Scientist: What is the target?

Colleague: A BMC domain-containing protein from Chlorobiales, possibly just one domain of it.

Scientist: Here is its sequence: MSALGIVETKGFVGALEAANAMLKAGNVELVSKEAIGGGYVAVVVKGEQPAVKHAVEAGAIAAQRAGELISAHMLENPHEHLYRLLSKV

And the starting 91-residue minibinder: SNSTSVSFFFGGGDAGALTPMRVLISKLNADGYLDDEIKKLRRKYFKEAREEFKKIEKEVKDKEKRREKKAKVAKRIIKEFIEAVEKVLAQ

Co-folded model of the target and the binder:
Amino acid sequence: MSALGIVETKGFVGALEAANAMLKAGNVELVSKEAIGGGYVAVVVKGEQPAVKHAVEAGAIAAQRAGELISAHMLENPHEHLYRLLSKV
Amino acid sequence: SNSTSVSFFFGGGDAGALTPMRVLISKLNADGYLDDEIKKLRRKYFKEAREEFKKIEKEVKDKEKRREKKAKVAKRIIKEFIEAVEKVLAQ
Repeated sequence: MSALGIVETKGFVGALEAANAMLKAGNVELVSKEAIGGGYVAVVVKGEQPAVKHAVEAGAIAAQRAGELISAHMLENPHEHLYRLLSKV
Repeated sequence: SNSTSVSFFFGGGDAGALTPMRVLISKLNADGYLDDEIKKLRRKYFKEAREEFKKIEKEVKDKEKRREKKAKVAKRIIKEFIEAVEKVLAQ
């Protein structure tokens, strides 16, 4: 099972910077960008656990510098159904 | 096989502690899976988180210790919520 990384920002600028930094920092795939209401945006990536951890750390730093970081999380060993649901665009 | 494991690296505010739950709910709603059973789970687990965070605010005065305690509570609640939702979706 791959891991999922989630970085949430308030505002689109922080989300773009987070996504860019995540893709540069780790061998991860951007799987969705969720506008979850109220100007909050969540960037979701997938990959192997070490790569996702590195990406989430880099994405959080970039989001904090560029805008308002709300949170950064990693989910390890997500169930296949959850993984597919969160990775749909 | 192992259950889903949660790491929490950064976060501000109570809403940020629960981001994976809010993202999952958003995806379920968009895909038409947000039925009454899932809504009941949403209500239960967000209520539990709110109550636990309120208790921490009342009992813990150090700002950094409050954040650490909220992160631990959030990790547990996120894991339990995801597992409950996965069980419903597997039916």

Where does it sit?

Colleague: Its first strand pairs with the target's strand around I70 to E76, while its first helix lies across the target's sheet and reaches helical L82, L85 and L86. All structures and outcomes here are predictions, with no measured affinity behind them.

Scientist: Let's compare each variant with the parent, the best design so far. What does P20W do in the binder's first helix?

Colleague: It is expected to hurt badly. Proline fits against target I6, H73 and L75. Tryptophan also reaches L4, G5, V44 and L86, but binder A17 loses its backbone hydrogen bond to H73. The bulky ring probably displaces the helix.

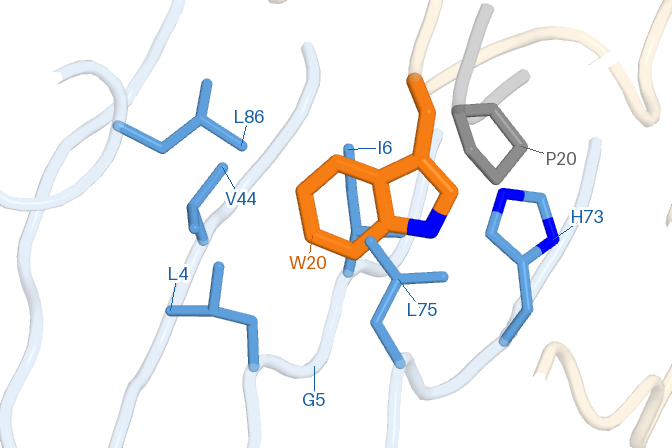
P20W among target I6, V44, H73 and L75, with the old side chain gray, the new one orange and target residues blue. Each close-up shows one of several predicted models, with close polar atoms joined by dashes; the discussion ignores those that don't recur across predictions.

Scientist: And S3R+K27E?

Colleague: That variant scores far below the parent and has no reliable placement. Binder S3 was peripheral, whereas K27 formed a salt bridge with target E34. Reversing that charge could repel E34, though neither swap is isolated.

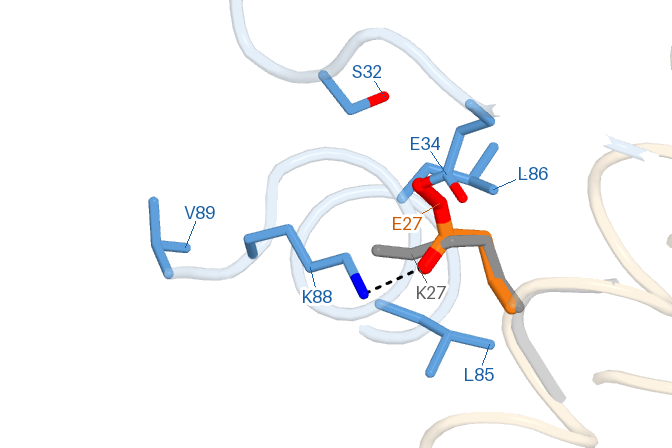
K27E near target E34, L85, L86 and K88.

Scientist: How about A17P+E86R?

Colleague: It is a much poorer predicted binder. Proline keeps the backbone bond to target H73, while arginine, in the third helix, keeps target H79 but loses L82. Helix strain or charge reversal could be responsible.

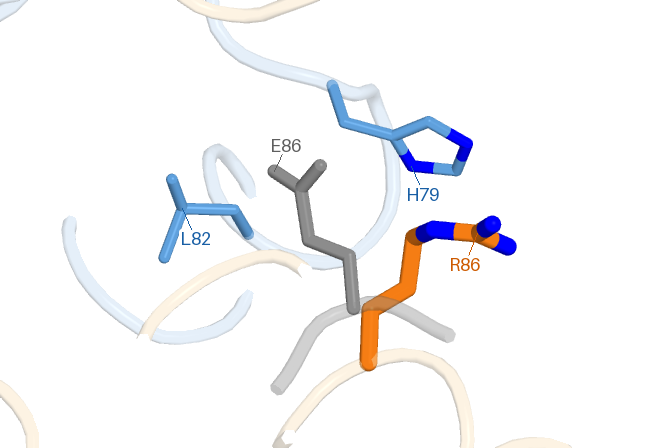
E86R beside target H79 and L82.

Scientist: What about F10V+E86Y?

Colleague: The pair is expected to reduce affinity. Binder F10 rests against target L69 and shares a backbone bond with A72; valine keeps neither. Tyrosine trades target H79 and L82 for H81. Looser strand pairing may contribute.

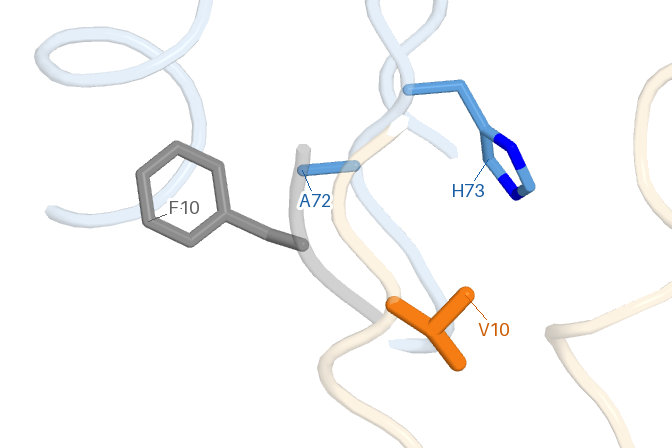
F10V near target A72 and H73, with the old binder laid onto the new pose.

Scientist: D31N, in the first helix?

Colleague: It scores level with the parent, which stays. Aspartate only grazes target L85 and K88, and asparagine settles against L85. The charge seems to matter little here.

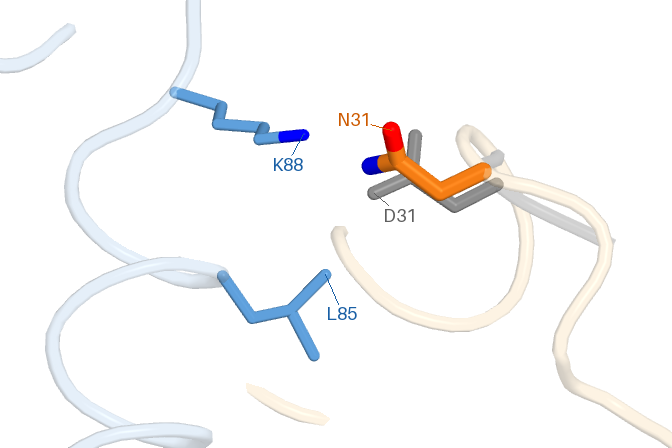
D31N beside target L85 and K88.

Scientist: Then V6Y+S7H, in the strand?

Colleague: It is predicted to bind worse. Tyrosine loses valine's contact with target L75, and histidine bonds to H73, replacing serine's backbone pairing with M74. The larger side chains appear to shift the strand.

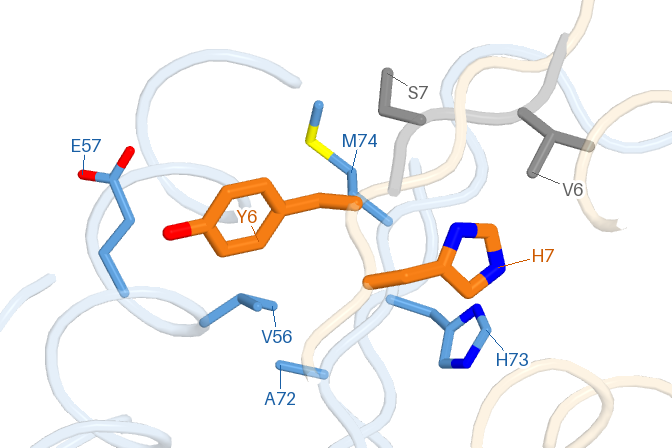
V6Y+S7H near target A72, H73 and M74, with the old binder laid onto the new pose.

Scientist: What happens with F9V+G16A?

Colleague: It is expected to reduce affinity sharply, and its position on the target becomes uncertain. Binder F9 nestles among target K53, V56, A72, H73 and M74, a space valine probably underfills. Alanine may also crowd G16's backbone bond to target S71.

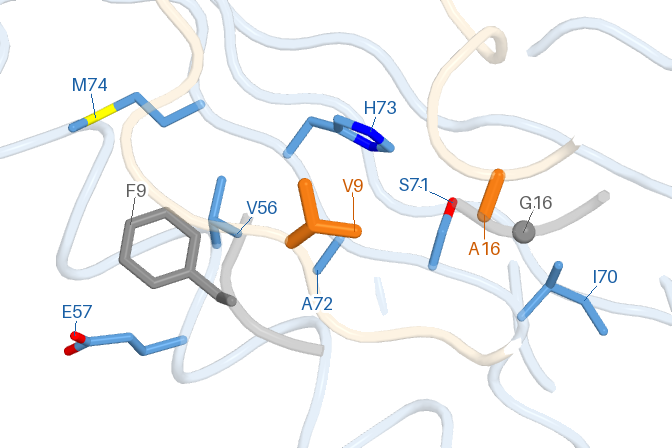
F9V+G16A with target V56 and the stretch from I70 to M74.

Scientist: And T4W+K27E?

Colleague: This is a poorer predicted binder. Tryptophan reaches target L75 but gives up threonine's hydrogen bond to the N77 backbone and contact with P78. Glutamate forms a salt bridge with target K88, yet sits beside the like-charged E34. Either swap could carry the cost.

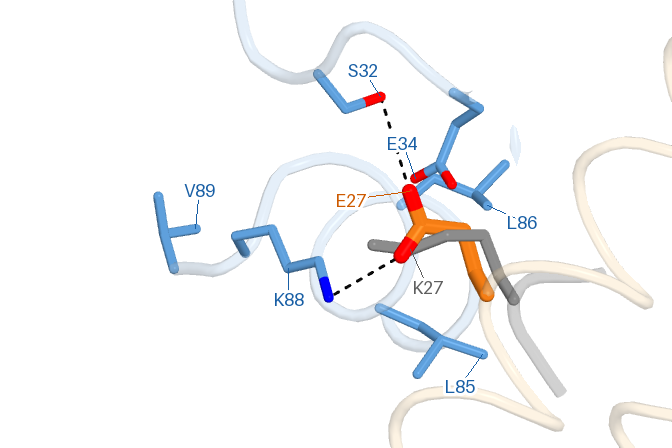
K27E with target E34 and K88.

Scientist: How does T4E+F10L fare?

Colleague: It scores below the parent. Leucine still touches target L69 but lacks the backbone bond to A72. Glutamate loses threonine's hold on target N77 and P78, and binder S5 unpairs from E76. The strand seems to fray at both ends.

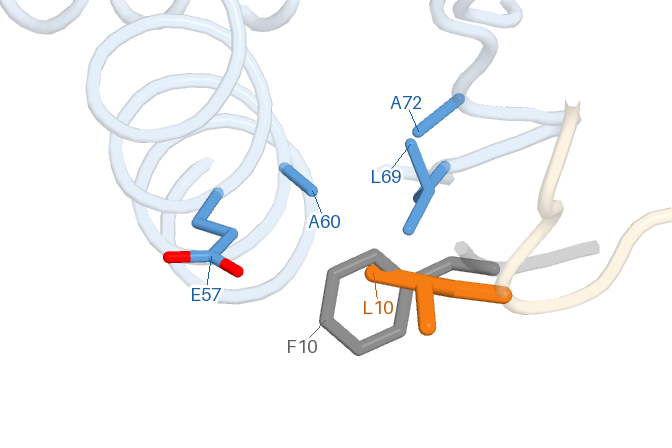
F10L near target L69 and A72.

Scientist: F9Y+R22E?

Colleague: It is predicted to bind far worse, with no trustworthy arrangement of the complex. Binder R22 had a salt bridge with target E8, which glutamate would likely repel. Tyrosine's hydroxyl might also suit F9's largely nonpolar niche poorly.

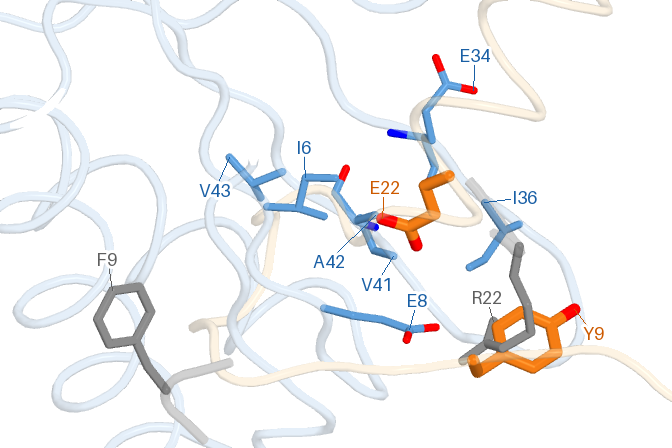
F9Y+R22E laid onto the earlier design's pose, with target E8, E34 and I36.

Scientist: What about A17M, in the first helix?

Colleague: It is expected to help, and becomes the parent. Methionine keeps the same backbone bond to target H73, so its own contacts don't explain the gain. Binder F9 now also touches target E57, and F10 touches I70, suggesting a subtle reseating.

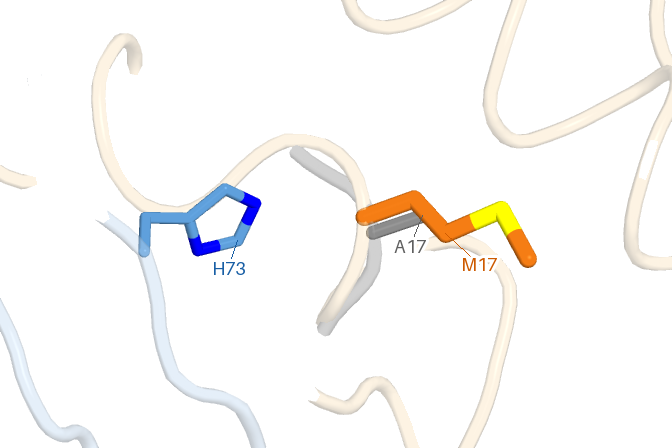
A17M beside target H73.

Scientist: Next, S5K+A15R?

Colleague: It is a better predicted binder, and both swaps carry forward. Lysine keeps the backbone pairing with target E76 and lies against it, replacing serine's additional hydrogen bond. Binder A15 made no lasting contact, but arginine forms a salt bridge with target E8 and leans on Y40. Positive charge plausibly suits these acidic spots, though the credit can't be divided.

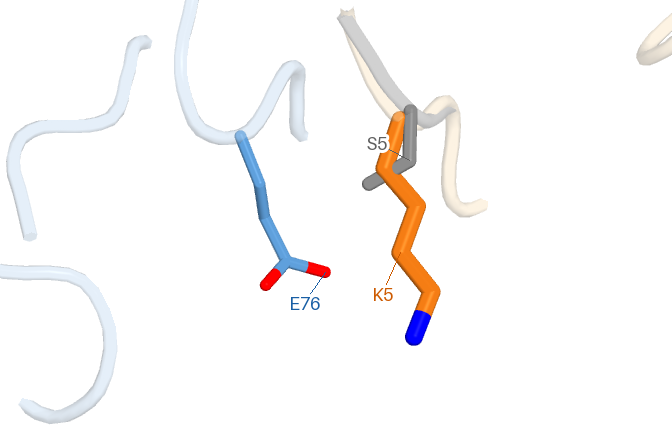
S5K beside target E76.

Scientist: And N2P+A30E?

Colleague: Predicted binding is essentially unchanged, so neither is kept. Both binder positions lacked stable contacts. Proline merely brushes target N77, and glutamate approaches E34 with no evident net penalty.

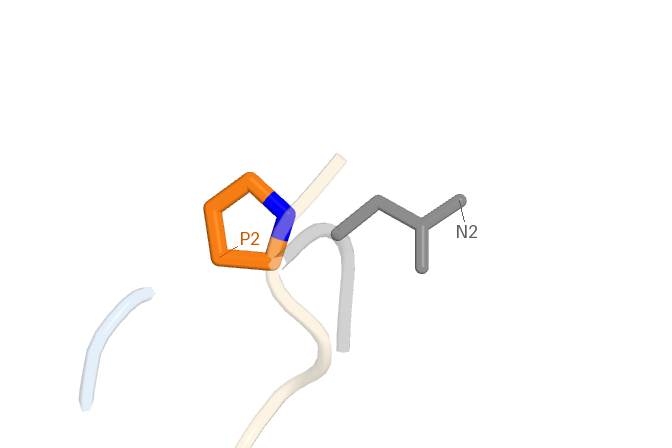
N2P, with no target residue close enough to draw.

Scientist: What does G16A do alone?

Colleague: It is expected to hurt. Alanine touches target I70 but loses glycine's backbone bond to S71, and binder P20 slips off target L75. Even a methyl seems to hold the helix away, which may partly explain F9V+G16A.

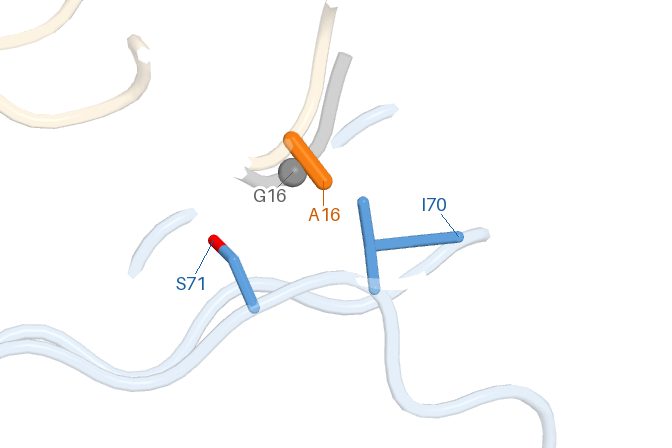
G16A beside target I70 and S71.

Scientist: And A30E by itself?

Colleague: It scores about even with the parent and isn't adopted. Glutamate again comes near target E34, where alanine made no steady contact. Like charges seem tolerable at this edge.

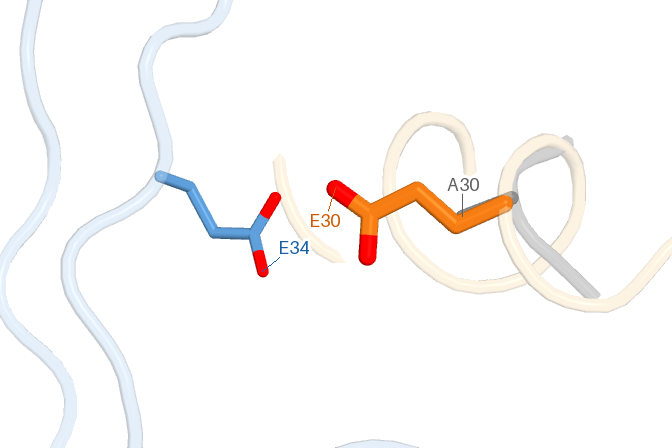
A30E near target E34.

Scientist: How about L24I+K27A, both in the first helix?

Colleague: Together they are expected to enhance affinity, giving a new parent. Isoleucine retains leucine's contact with target L82 and adds L86. Alanine gives up lysine's bonds to target S32, E34 and K88 and rests against L85, while binder E86 gains hydrogen bonds to target H81. So the E34 salt bridge is dispensable in this pairing, perhaps because compact nonpolar groups fit the leucines better.

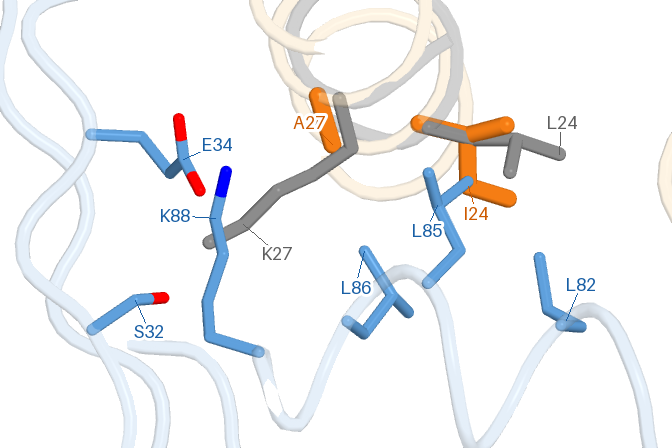
L24I+K27A near target E34, L82, L85 and L86.

Scientist: And T19P+I24V?

Colleague: That scores far below the parent. Proline remains against target E8 but cannot make threonine's hydrogen bonds to E8 and S71, and may distort the helix. The shorter valine loses target L86, and binder E86's bonds to H81 disappear. Both swaps plausibly contribute.

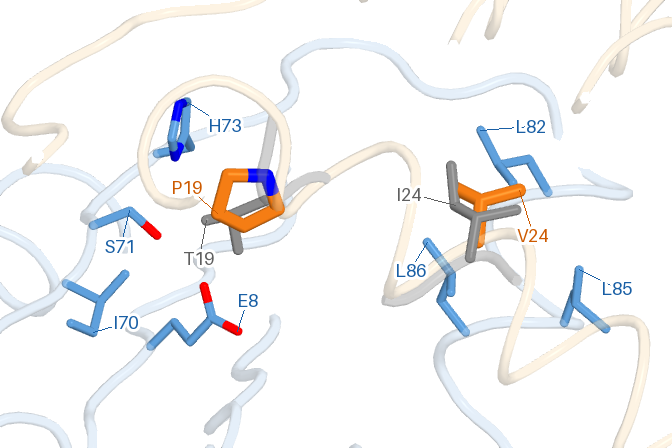
T19P+I24V with target E8, S71, L82 and L86.

Scientist: Which design comes out best overall?

Colleague: The one carrying S5K+A15R+A17M+L24I+K27A. It is predicted to bind far better than the start, with a confidently modelled interface.

Its sequence is: SNSTKVSFFFGGGDRGMLTPMRVIISALNADGYLDDEIKKLRRKYFKEAREEFKKIEKEVKDKEKRREKKAKVAKRIIKEFIEAVEKVLAQ

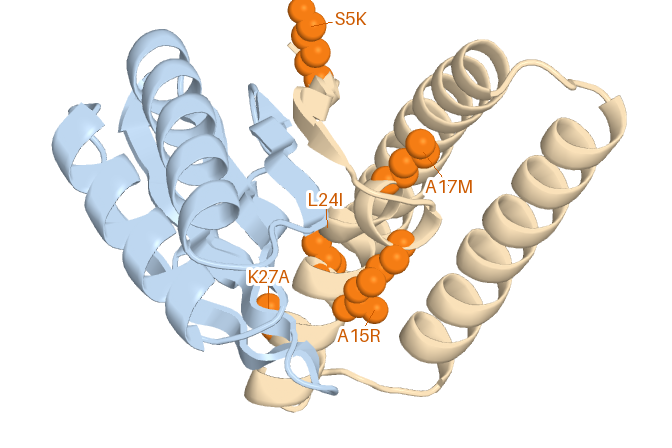
The final complex, with the target pale blue, the binder pale orange and side chains differing from the start as orange spheres.

Scientist: So what does this target want from a binder?

Colleague: The predictions favor a strand paired with target A72, M74 and E76. On the binder, that goes with threonine at 4, compact residues at 6 and 7, and phenylalanines at 9 and 10.

In the first helix, they favor glycine at 16, methionine at 17, proline over tryptophan at 20, and threonine at 19 bonding to target E8 and S71. Lysine at 5 with arginine at 15 complements target E76 and E8. Isoleucine at 24 with alanine at 27 covers the target's leucines, and the binder's third helix adds E86 against target H81.

They argue against bulk at binder 16 or 20 and, more tentatively, acids at 22 or 27 and prolines at 17 or 19. Only the swaps at 16, 17 and 20 among these favored positions appear alone, so most of these preferences are inferred from pairs.